# Changing a nanobody against a Streptomyces immunity protein

The target is an Immunity protein 35 domain-containing protein from Streptomyces.

Target sequence: MIEESRARELAAEFAKGKSSEMELAIAPEPPVRRGNVAYFACQSTEFLRTGNWRDMAIGNGPVAVDLVTGECHMLGAVEAAEMEL

Starting nanobody binder, numbered sequentially along the chain: EVQLVESGGGLVKPGGSLRLSCAASGFTFSDYIMAWFRQAPGKEREFVSAIDDGGDTLYADSVKGRFTISRDNAKNSLYLQMNSLRAEDTAVYYCAAFRLRRTFFLYDYWGQGTLVTVSS

In silico complex, binder last:
Amino acid sequence: MIEESRARELAAEFAKGKSSEMELAIAPEPPVRRGNVAYFACQSTEFLRTGNWRDMAIGNGPVAVDLVTGECHMLGAVEAAEMEL
Amino acid sequence: EVQLVESGGGLVKPGGSLRLSCAASGFTFSDYIMAWFRQAPGKEREFVSAIDDGGDTLYADSVKGRFTISRDNAKNSLYLQMNSLRAEDTAVYYCAAFRLRRTFFLYDYWGQGTLVTVSS
């Protein structure tokens, strides 16, 4: 399985590839692990720097990394809430 | 049970005004950042405005200067005063609530929407 540090790199690359008004990045906190999937918090670089809600990117969610395949996708709000992420 | 119920939508001519309301229940309203989003037919939902419990506000560039968000924590209510309306403001307007948990949290609750039509 992919190590956490490599999974974080994959999530970061995925987040950079998302088209957005704001640059997105992976938060420094440890991911939530659920089976073979790691969930990384994702938000604008500005919000991660300031902590000010006014700097938040809108409509983004956690980045899921499959630890077996390395595939990434971004969760929607409903899915993240249902998973208590 | 959490509920967000929007009202105040309708048909208005360009240059007109409307005031939207959102009544909230089932959660501690003052803990949440409240927001308005809108969705025009065939388009993705887009951010309009947000306001925190202290009254600090944020507006999308497209509505800045024309729309005013406000809240009344005693009445668990959120408002959007929309002035100088344009055809491109035609959309279903949604009330939403969210709060941060550590560095990230998505929108917790959404209303069902109220339709605003701006047409000659």

All structures and effects of sequence changes here come from computer prediction, not measurement.

## Ala50Ser

Problem: Before Ala50Ser goes on the order sheet, is it predicted to hurt binding?

Solution: Yes, predicted binding suffers. The change adds a hydroxyl to a small side chain in the binder's CDR2 loop. Neither version is placed reliably on the target, so contacts cannot explain the loss. The starting design remains the running best.

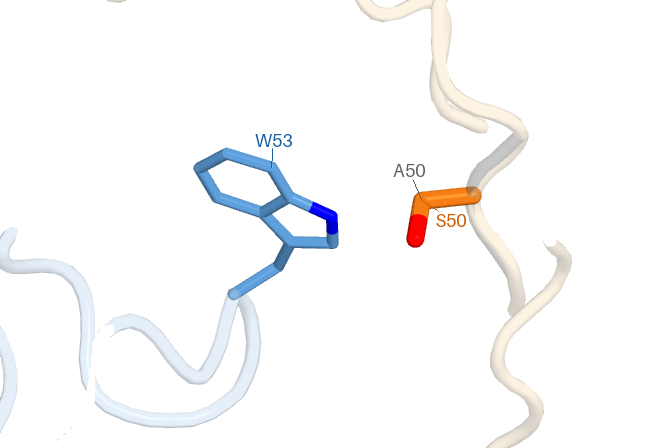
Ala50Ser near target Trp53, with the old binder laid onto the new pose, the old side chain gray, the new one orange and the target blue. These views use one predicted model apiece and draw its polar contacts as dashes; some don't hold up in repeat predictions, and the text doesn't count them.

## Phe104Gly

Problem: What happens to predicted affinity with Phe104Gly?

Solution: Predicted affinity rises. The binder gains a credible pose, in which Gly104 of CDR3 just grazes target Glu29 and Ala41. Glycine offers little contact itself, so losing the ring or freeing the backbone may let neighbouring residues settle. This variant becomes the running best.

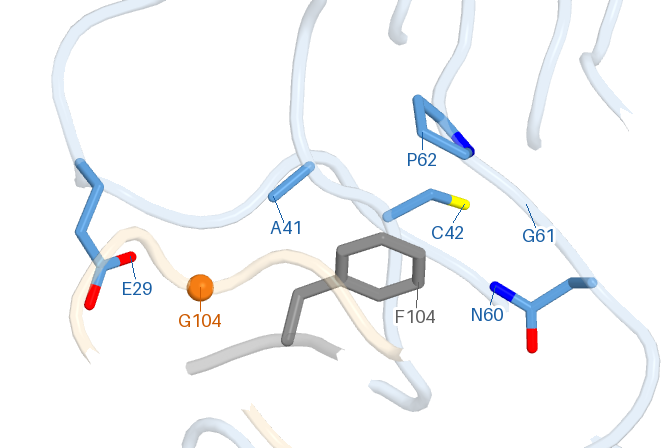
Phe104Gly with target Glu29, Ala41 and Pro62.

## Asp56Tyr and Phe105Lys

Problem: How do Asp56Tyr and Phe105Lys affect the computed favourability of binding?

Solution: It goes down sharply. In the running best, binder Asp56 brushes target Trp53 and Arg54, while binder Phe105 nestles among target Val32, Tyr39, Phe40, Ala41, Pro62 and Leu85. The variant has no dependable pose. A charged lysine probably suits that hydrophobic pocket poorly, though Tyr56 may share the blame. Neither change is kept.

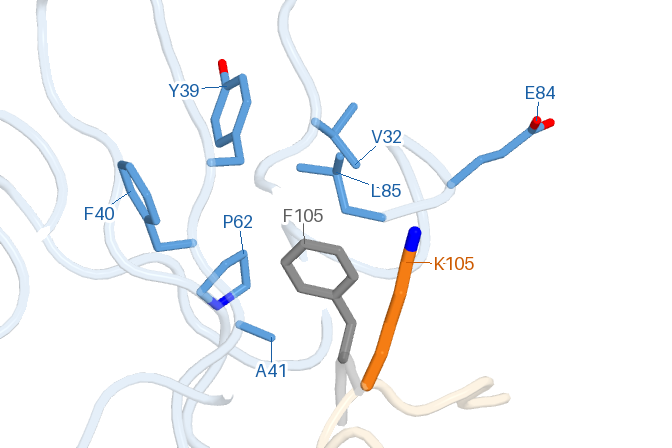
Phe105Lys with target Val32, Tyr39, Phe40, Pro62 and Leu85.

## Ala50Ile, Leu100Phe, Phe105Trp and Asp108Tyr

Problem: True or false: Ala50Ile, Leu100Phe, Phe105Trp and Asp108Tyr together weaken predicted binding.

Solution: True, it is predicted to be much weaker. Beforehand, binder Ala50 rests on target Trp53, Leu100 lies against target Phe47 and Met56, Phe105 fills its pocket, and Asp108 hydrogen-bonds to the backbone of target Gly59. Afterwards the binder cannot be placed with confidence. Every replacement is larger, suggesting crowding without identifying a culprit. All are dropped.

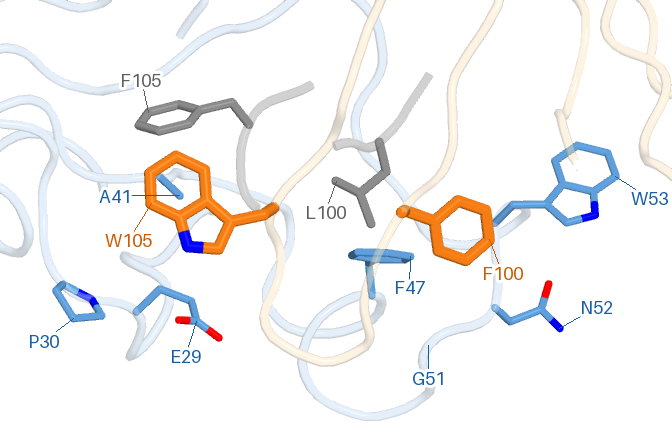
Phe105Trp and Leu100Phe with target Glu29, Ala41, Phe47 and Trp53.

## Leu58Trp, Phe98Tyr, Arg101Asn and Gly104Tyr

Problem: Where does the variant with Leu58Trp, Phe98Tyr, Arg101Asn and Gly104Tyr land relative to the running best?

Solution: Far below it in predicted binding. In the running best, Leu58 contacts target Trp53 and Arg54, Phe98 contacts target Met56 and Ile58, Arg101 hydrogen-bonds to the backbone of target Leu85, and Gly104 skims the surface. The variant loses any reliable pose and is discarded. Returning a ring to position 104 may undo the earlier gain, but the other changes could also matter.

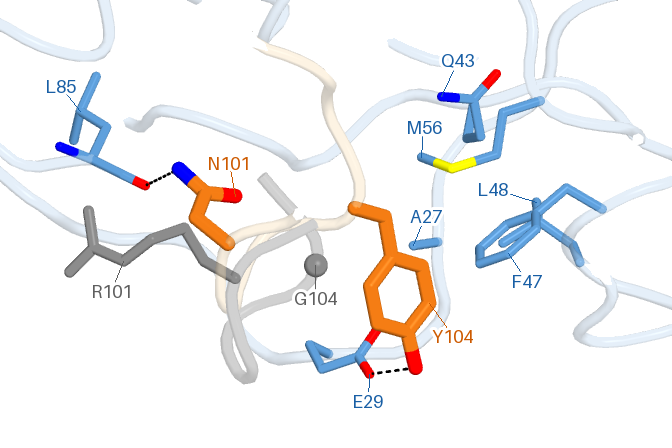
Gly104Tyr and Arg101Asn with target Glu29, Phe47, Met56 and Leu85.

## Asp52Ile, Thr57Ser, Leu58Lys and Arg102Glu

Problem: Before ordering Asp52Ile, Thr57Ser, Leu58Lys and Arg102Glu, should we expect them to hurt binding?

Solution: No, they help predicted binding greatly. In CDR2, Lys58 keeps leucine's packing against target Trp53 and Arg54 and adds hydrogen bonds to the target backbone at Arg54 and Met56. Lysine can do both because its long carbon chain ends in an amine. Binder Ile52 still touches Trp53 but gives up aspartate's hydrogen bond, Ser57 preserves a backbone hydrogen bond to Arg54, and position 102 still only grazes target Glu29.

Elsewhere, binder Ile33, Phe37 and Phe47 gain contacts with target Met56, Gly59 and Ile58, respectively. Binder Phe98 and Leu106 leave Met56, and Asp108 loses its bond to Gly59. Lys58 is a plausible contributor, but no change is tested alone. All four enter the running best.

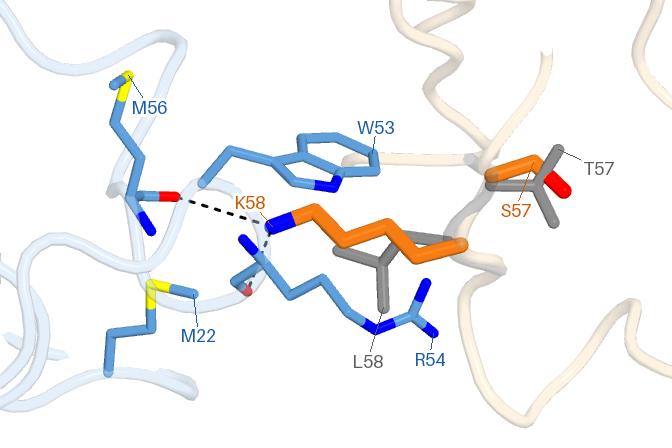
Leu58Lys and Thr57Ser with target Trp53, Arg54 and Met56, the old binder laid onto the new pose.

## Phe105His

Problem: How does predicted affinity respond to Phe105His?

Solution: Predicted affinity falls steeply. Histidine retains target Ala41 and Pro62 but loses Val32, Tyr39, Phe40 and Leu85. Binder Leu100 also parts from target Phe47, and binder Trp110 from target Gly59. The smaller, more polar ring seems unable to fill the pocket, so Phe105 stays.

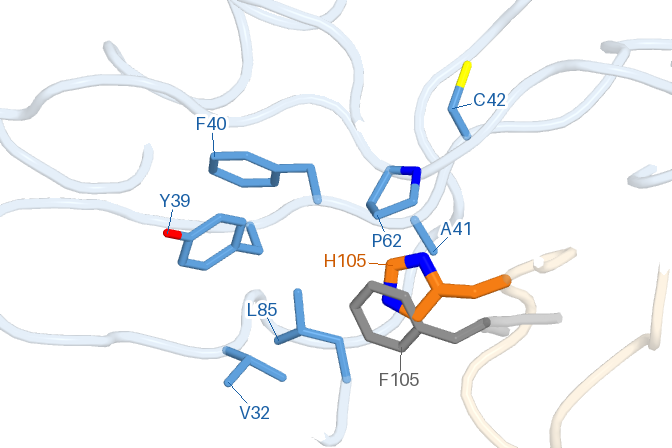
Phe105His with target Val32, Tyr39, Phe40, Ala41, Pro62 and Leu85.

## Arg101Leu and Asp108Asn

Problem: How is the modelled favourability of binding affected by Arg101Leu and Asp108Asn?

Solution: It is essentially unaffected. Leu101 loses arginine's hydrogen bond to target Leu85 and finds no lasting contact. Asp108 rests against target Ala77, whereas Asn108 only brushes Ala77 and Ala81. These CDR3 contacts may be dispensable, or the changes may offset each other. The running best stands.

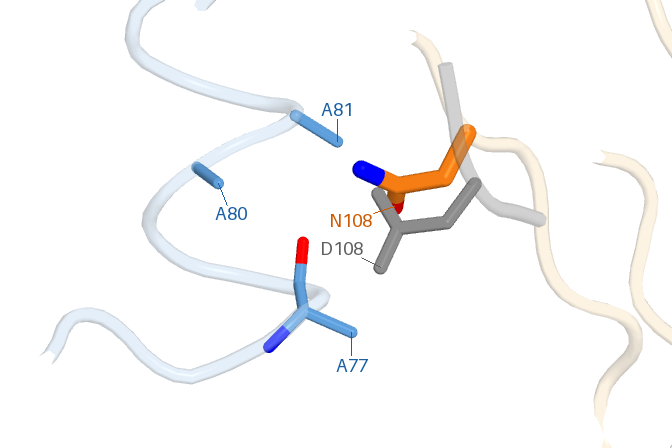
Asp108Asn with target Ala77, Ala80 and Ala81.

## Phe105Tyr

Problem: True or false: Phe105Tyr is predicted to make the nanobody a weaker binder.

Solution: True, predicted binding becomes far weaker. The pose shifts, with Tyr105 keeping target Ala41, Pro62 and Leu85 but losing Val32, Tyr39 and Phe40. Binder Trp110 also leaves target Gly59. Tyrosine adds only a hydroxyl, so the pocket probably lacks the room or a polar partner for it. The change is rejected.

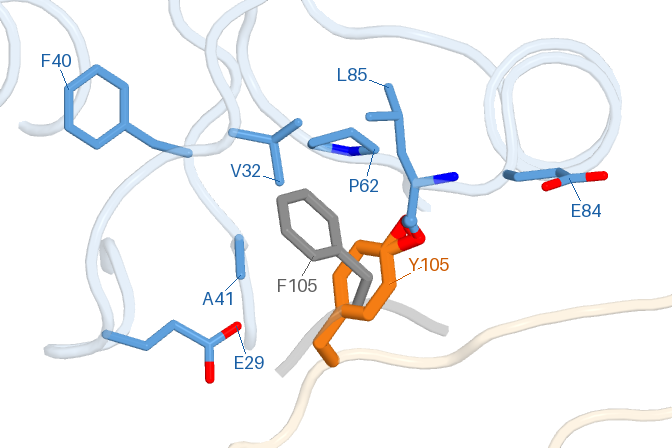
Phe105Tyr with target Val32, Phe40, Ala41, Pro62 and Leu85.

## Ile33Leu, Ile52Asp, Ser57Asp and Phe105Asn

Problem: Where do Ile33Leu, Ile52Asp, Ser57Asp and Phe105Asn place the variant against the running best?

Solution: Far below it, by prediction. Asn105 hydrogen-bonds to the backbone of target Leu85, but its packing shrinks to Ala41 and Pro62. Leu33 keeps target Trp53 and loses Met56, Asp52 regains a hydrogen bond to Trp53, and Asp57 retains the backbone bond to target Arg54.

Binder Leu106 and Trp110 pick up target Met56 and Val78, respectively, while binder Asp56 loses Trp53 and Phe98 loses target Gly59. An underfilled pocket would match the other results at 105, although this variant cannot isolate it. Nothing carries forward.

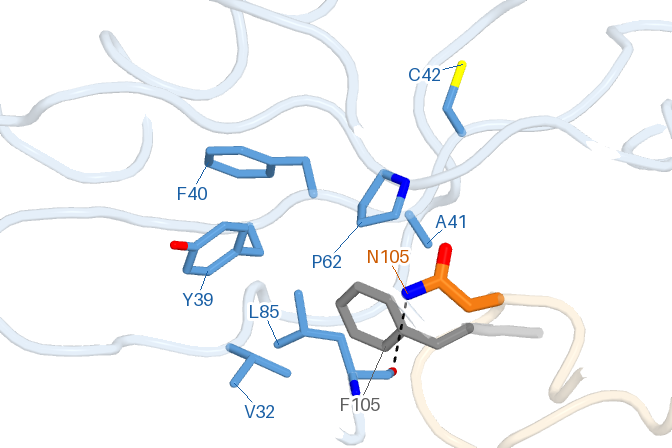
Phe105Asn with target Val32, Tyr39, Ala41, Pro62 and Leu85.

## Asp56Ile

Problem: Before Asp56Ile is ordered, do the predictions say it hurts binding?

Solution: Yes, predicted binding suffers badly. In the running best, Asp56 of CDR2 lies against target Trp53, hydrogen-bonds to it and forms a salt bridge with target Arg54. Isoleucine can supply neither polar interaction, which likely explains why no convincing pose remains. Asp56 is retained.

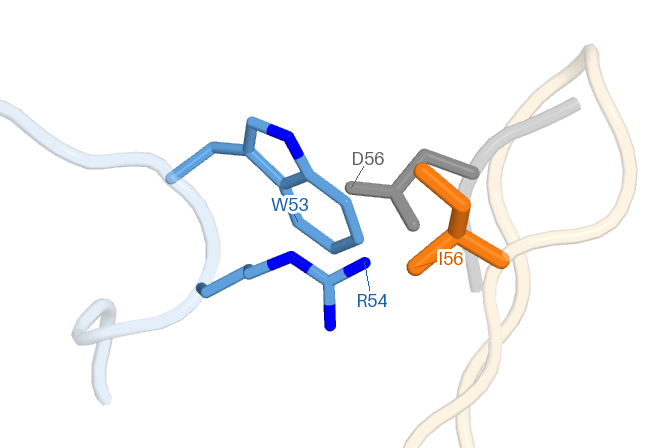
Asp56Ile with target Trp53 and Arg54.

## Tyr107Arg and Asp108Asn

Problem: What change in predicted affinity results from Tyr107Arg and Asp108Asn?

Solution: Predicted affinity rises. Neither tyrosine nor arginine at CDR3 position 107 holds a steady contact, and Asn108 touches target Ala77 more lightly than aspartate does. Binder Phe98 and Trp110 both lose target Gly59. The contacts do not explain the gain, though a more positive binder might suit this acidic target. Both changes join the running best.

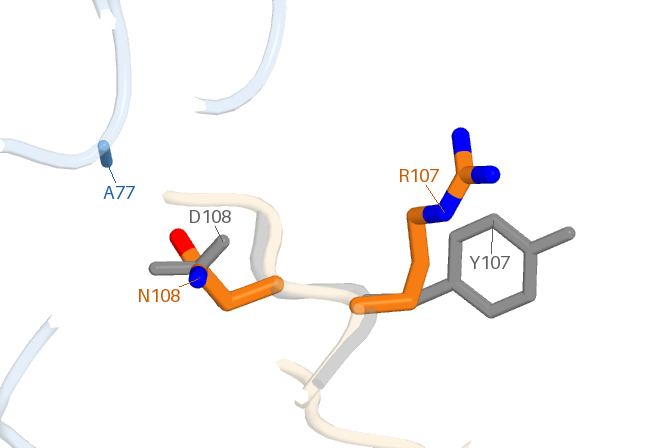
Asp108Asn and Tyr107Arg with target Ala77.

## Ile33Pro and Arg101Ser

Problem: What do Ile33Pro and Arg101Ser do to the computed favourability of binding?

Solution: It drops a long way. Ile33 in CDR1 leans on target Trp53 and Met56, and Arg101 bonds to the backbone of target Leu85. Neither replacement maintains a contact. Since losing Arg101 is tolerated in an earlier variant, proline is the likelier cause, perhaps through lost packing or a constrained loop. Both changes are set aside.

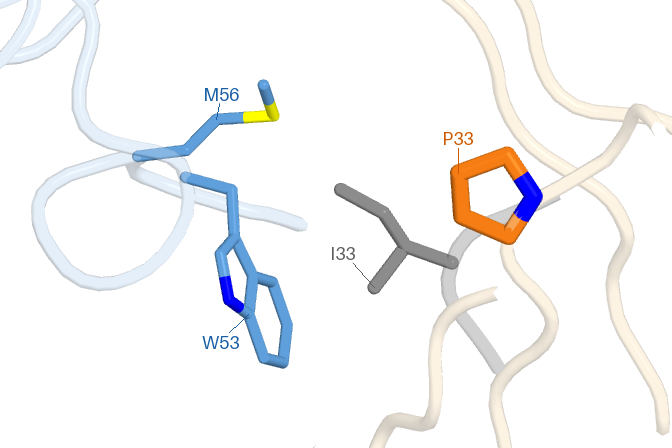
Ile33Pro with target Trp53 and Met56.

## Lys58Leu and Gly104Phe

Problem: True or false: Lys58Leu with Gly104Phe weakens modelled binding.

Solution: True, modelled binding is much weaker. Leu58 keeps target Trp53 but loses both packing and the backbone hydrogen bond at Arg54. Phe104 reaches much further than glycine, touching target Ala27, Pro28, Glu29, Phe47 and Leu48 and making a backbone hydrogen bond to Glu29. Binder Thr103 also meets Glu29.

Added contacts therefore need not mean a better design. Either reversion could be responsible, and neither is kept.

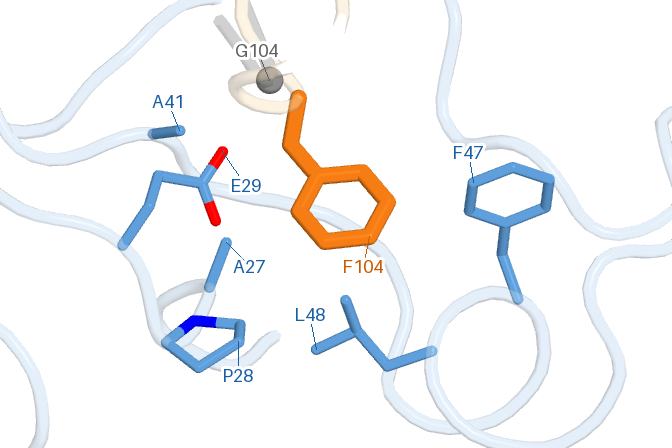
Gly104Phe with target Ala27, Pro28, Glu29, Phe47 and Leu48.

## Leu100Val

Problem: Where does the Leu100Val variant land relative to the running best?

Solution: Below it in predicted affinity. Valine touches target Phe47 and Met56 just as leucine does, but the binder's framework residue Phe37 loses target Gly59. The shorter side chain may fit less snugly and subtly alter how the binder sits. Leu100 stays.

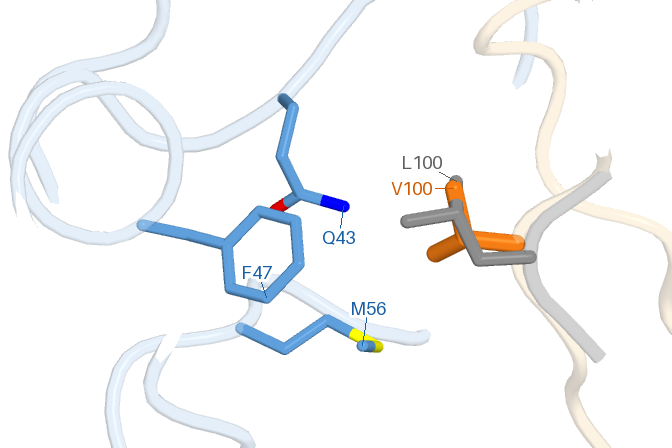
Leu100Val with target Gln43, Phe47 and Met56.

## Arg99Lys

Problem: Before Arg99Lys joins the order sheet, is it expected to hurt binding?

Solution: No, it is predicted to be essentially neutral. Neither side chain at this CDR3 position makes a persistent target contact, and both are positive, so the interface presumably feels little difference. The running best keeps Arg99.

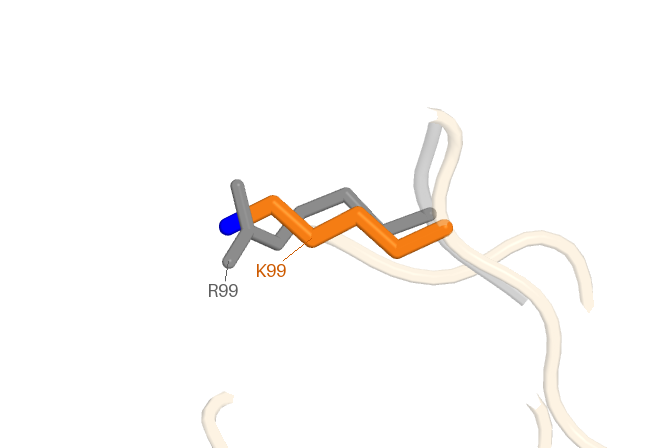
Arg99Lys, with no target residue close enough to draw.

## What the predictions favour

The best design carries Asp52Ile, Thr57Ser, Leu58Lys, Arg102Glu, Phe104Gly, Tyr107Arg and Asp108Asn. It has a confidently modelled interface and far better predicted binding than the start.

Final sequence: EVQLVESGGGLVKPGGSLRLSCAASGFTFSDYIMAWFRQAPGKEREFVSAIIDGGDSKYADSVKGRFTISRDNAKNSLYLQMNSLRAEDTAVYYCAAFRLRETGFLRNYWGQGTLVTVSS

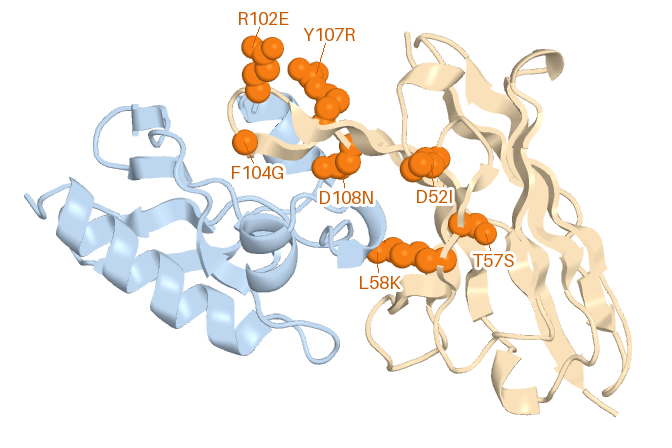
The whole final complex, with the target pale blue, the binder pale orange and side chains that differ from the start as orange spheres.

The predictions favour phenylalanine at binder position 105, in the hydrophobic pocket formed by target Val32, Tyr39, Phe40, Ala41, Pro62 and Leu85. Even histidine or tyrosine alone is very costly there. Next door, at 104, they favour glycine.

Around target Trp53 and Arg54, they favour a mixture of packing and polar bonds. Binder Ala50 and Ile52 supply nonpolar surface, acidic Asp56 supplies a hydrogen bond and a salt bridge, and Ser57 and Lys58 add hydrogen bonds involving backbone atoms. Of these, Asp56 has the clearest individual support.

Hydrophobic binder residues cover most of the remaining site. Ile33 meets target Trp53 and Met56, Leu100 meets target Phe47 and Met56, and the binder's Phe37, Phe47, Phe98 and Leu106 gather around target Ile58. Binder positions 99, 101 and 108 appear more forgiving.

The predictions argue against replacing Phe105, putting a ring at 104, making 56 hydrophobic or shortening Leu100. Less directly, they also discourage proline at 33 and enlarging several interface residues at once.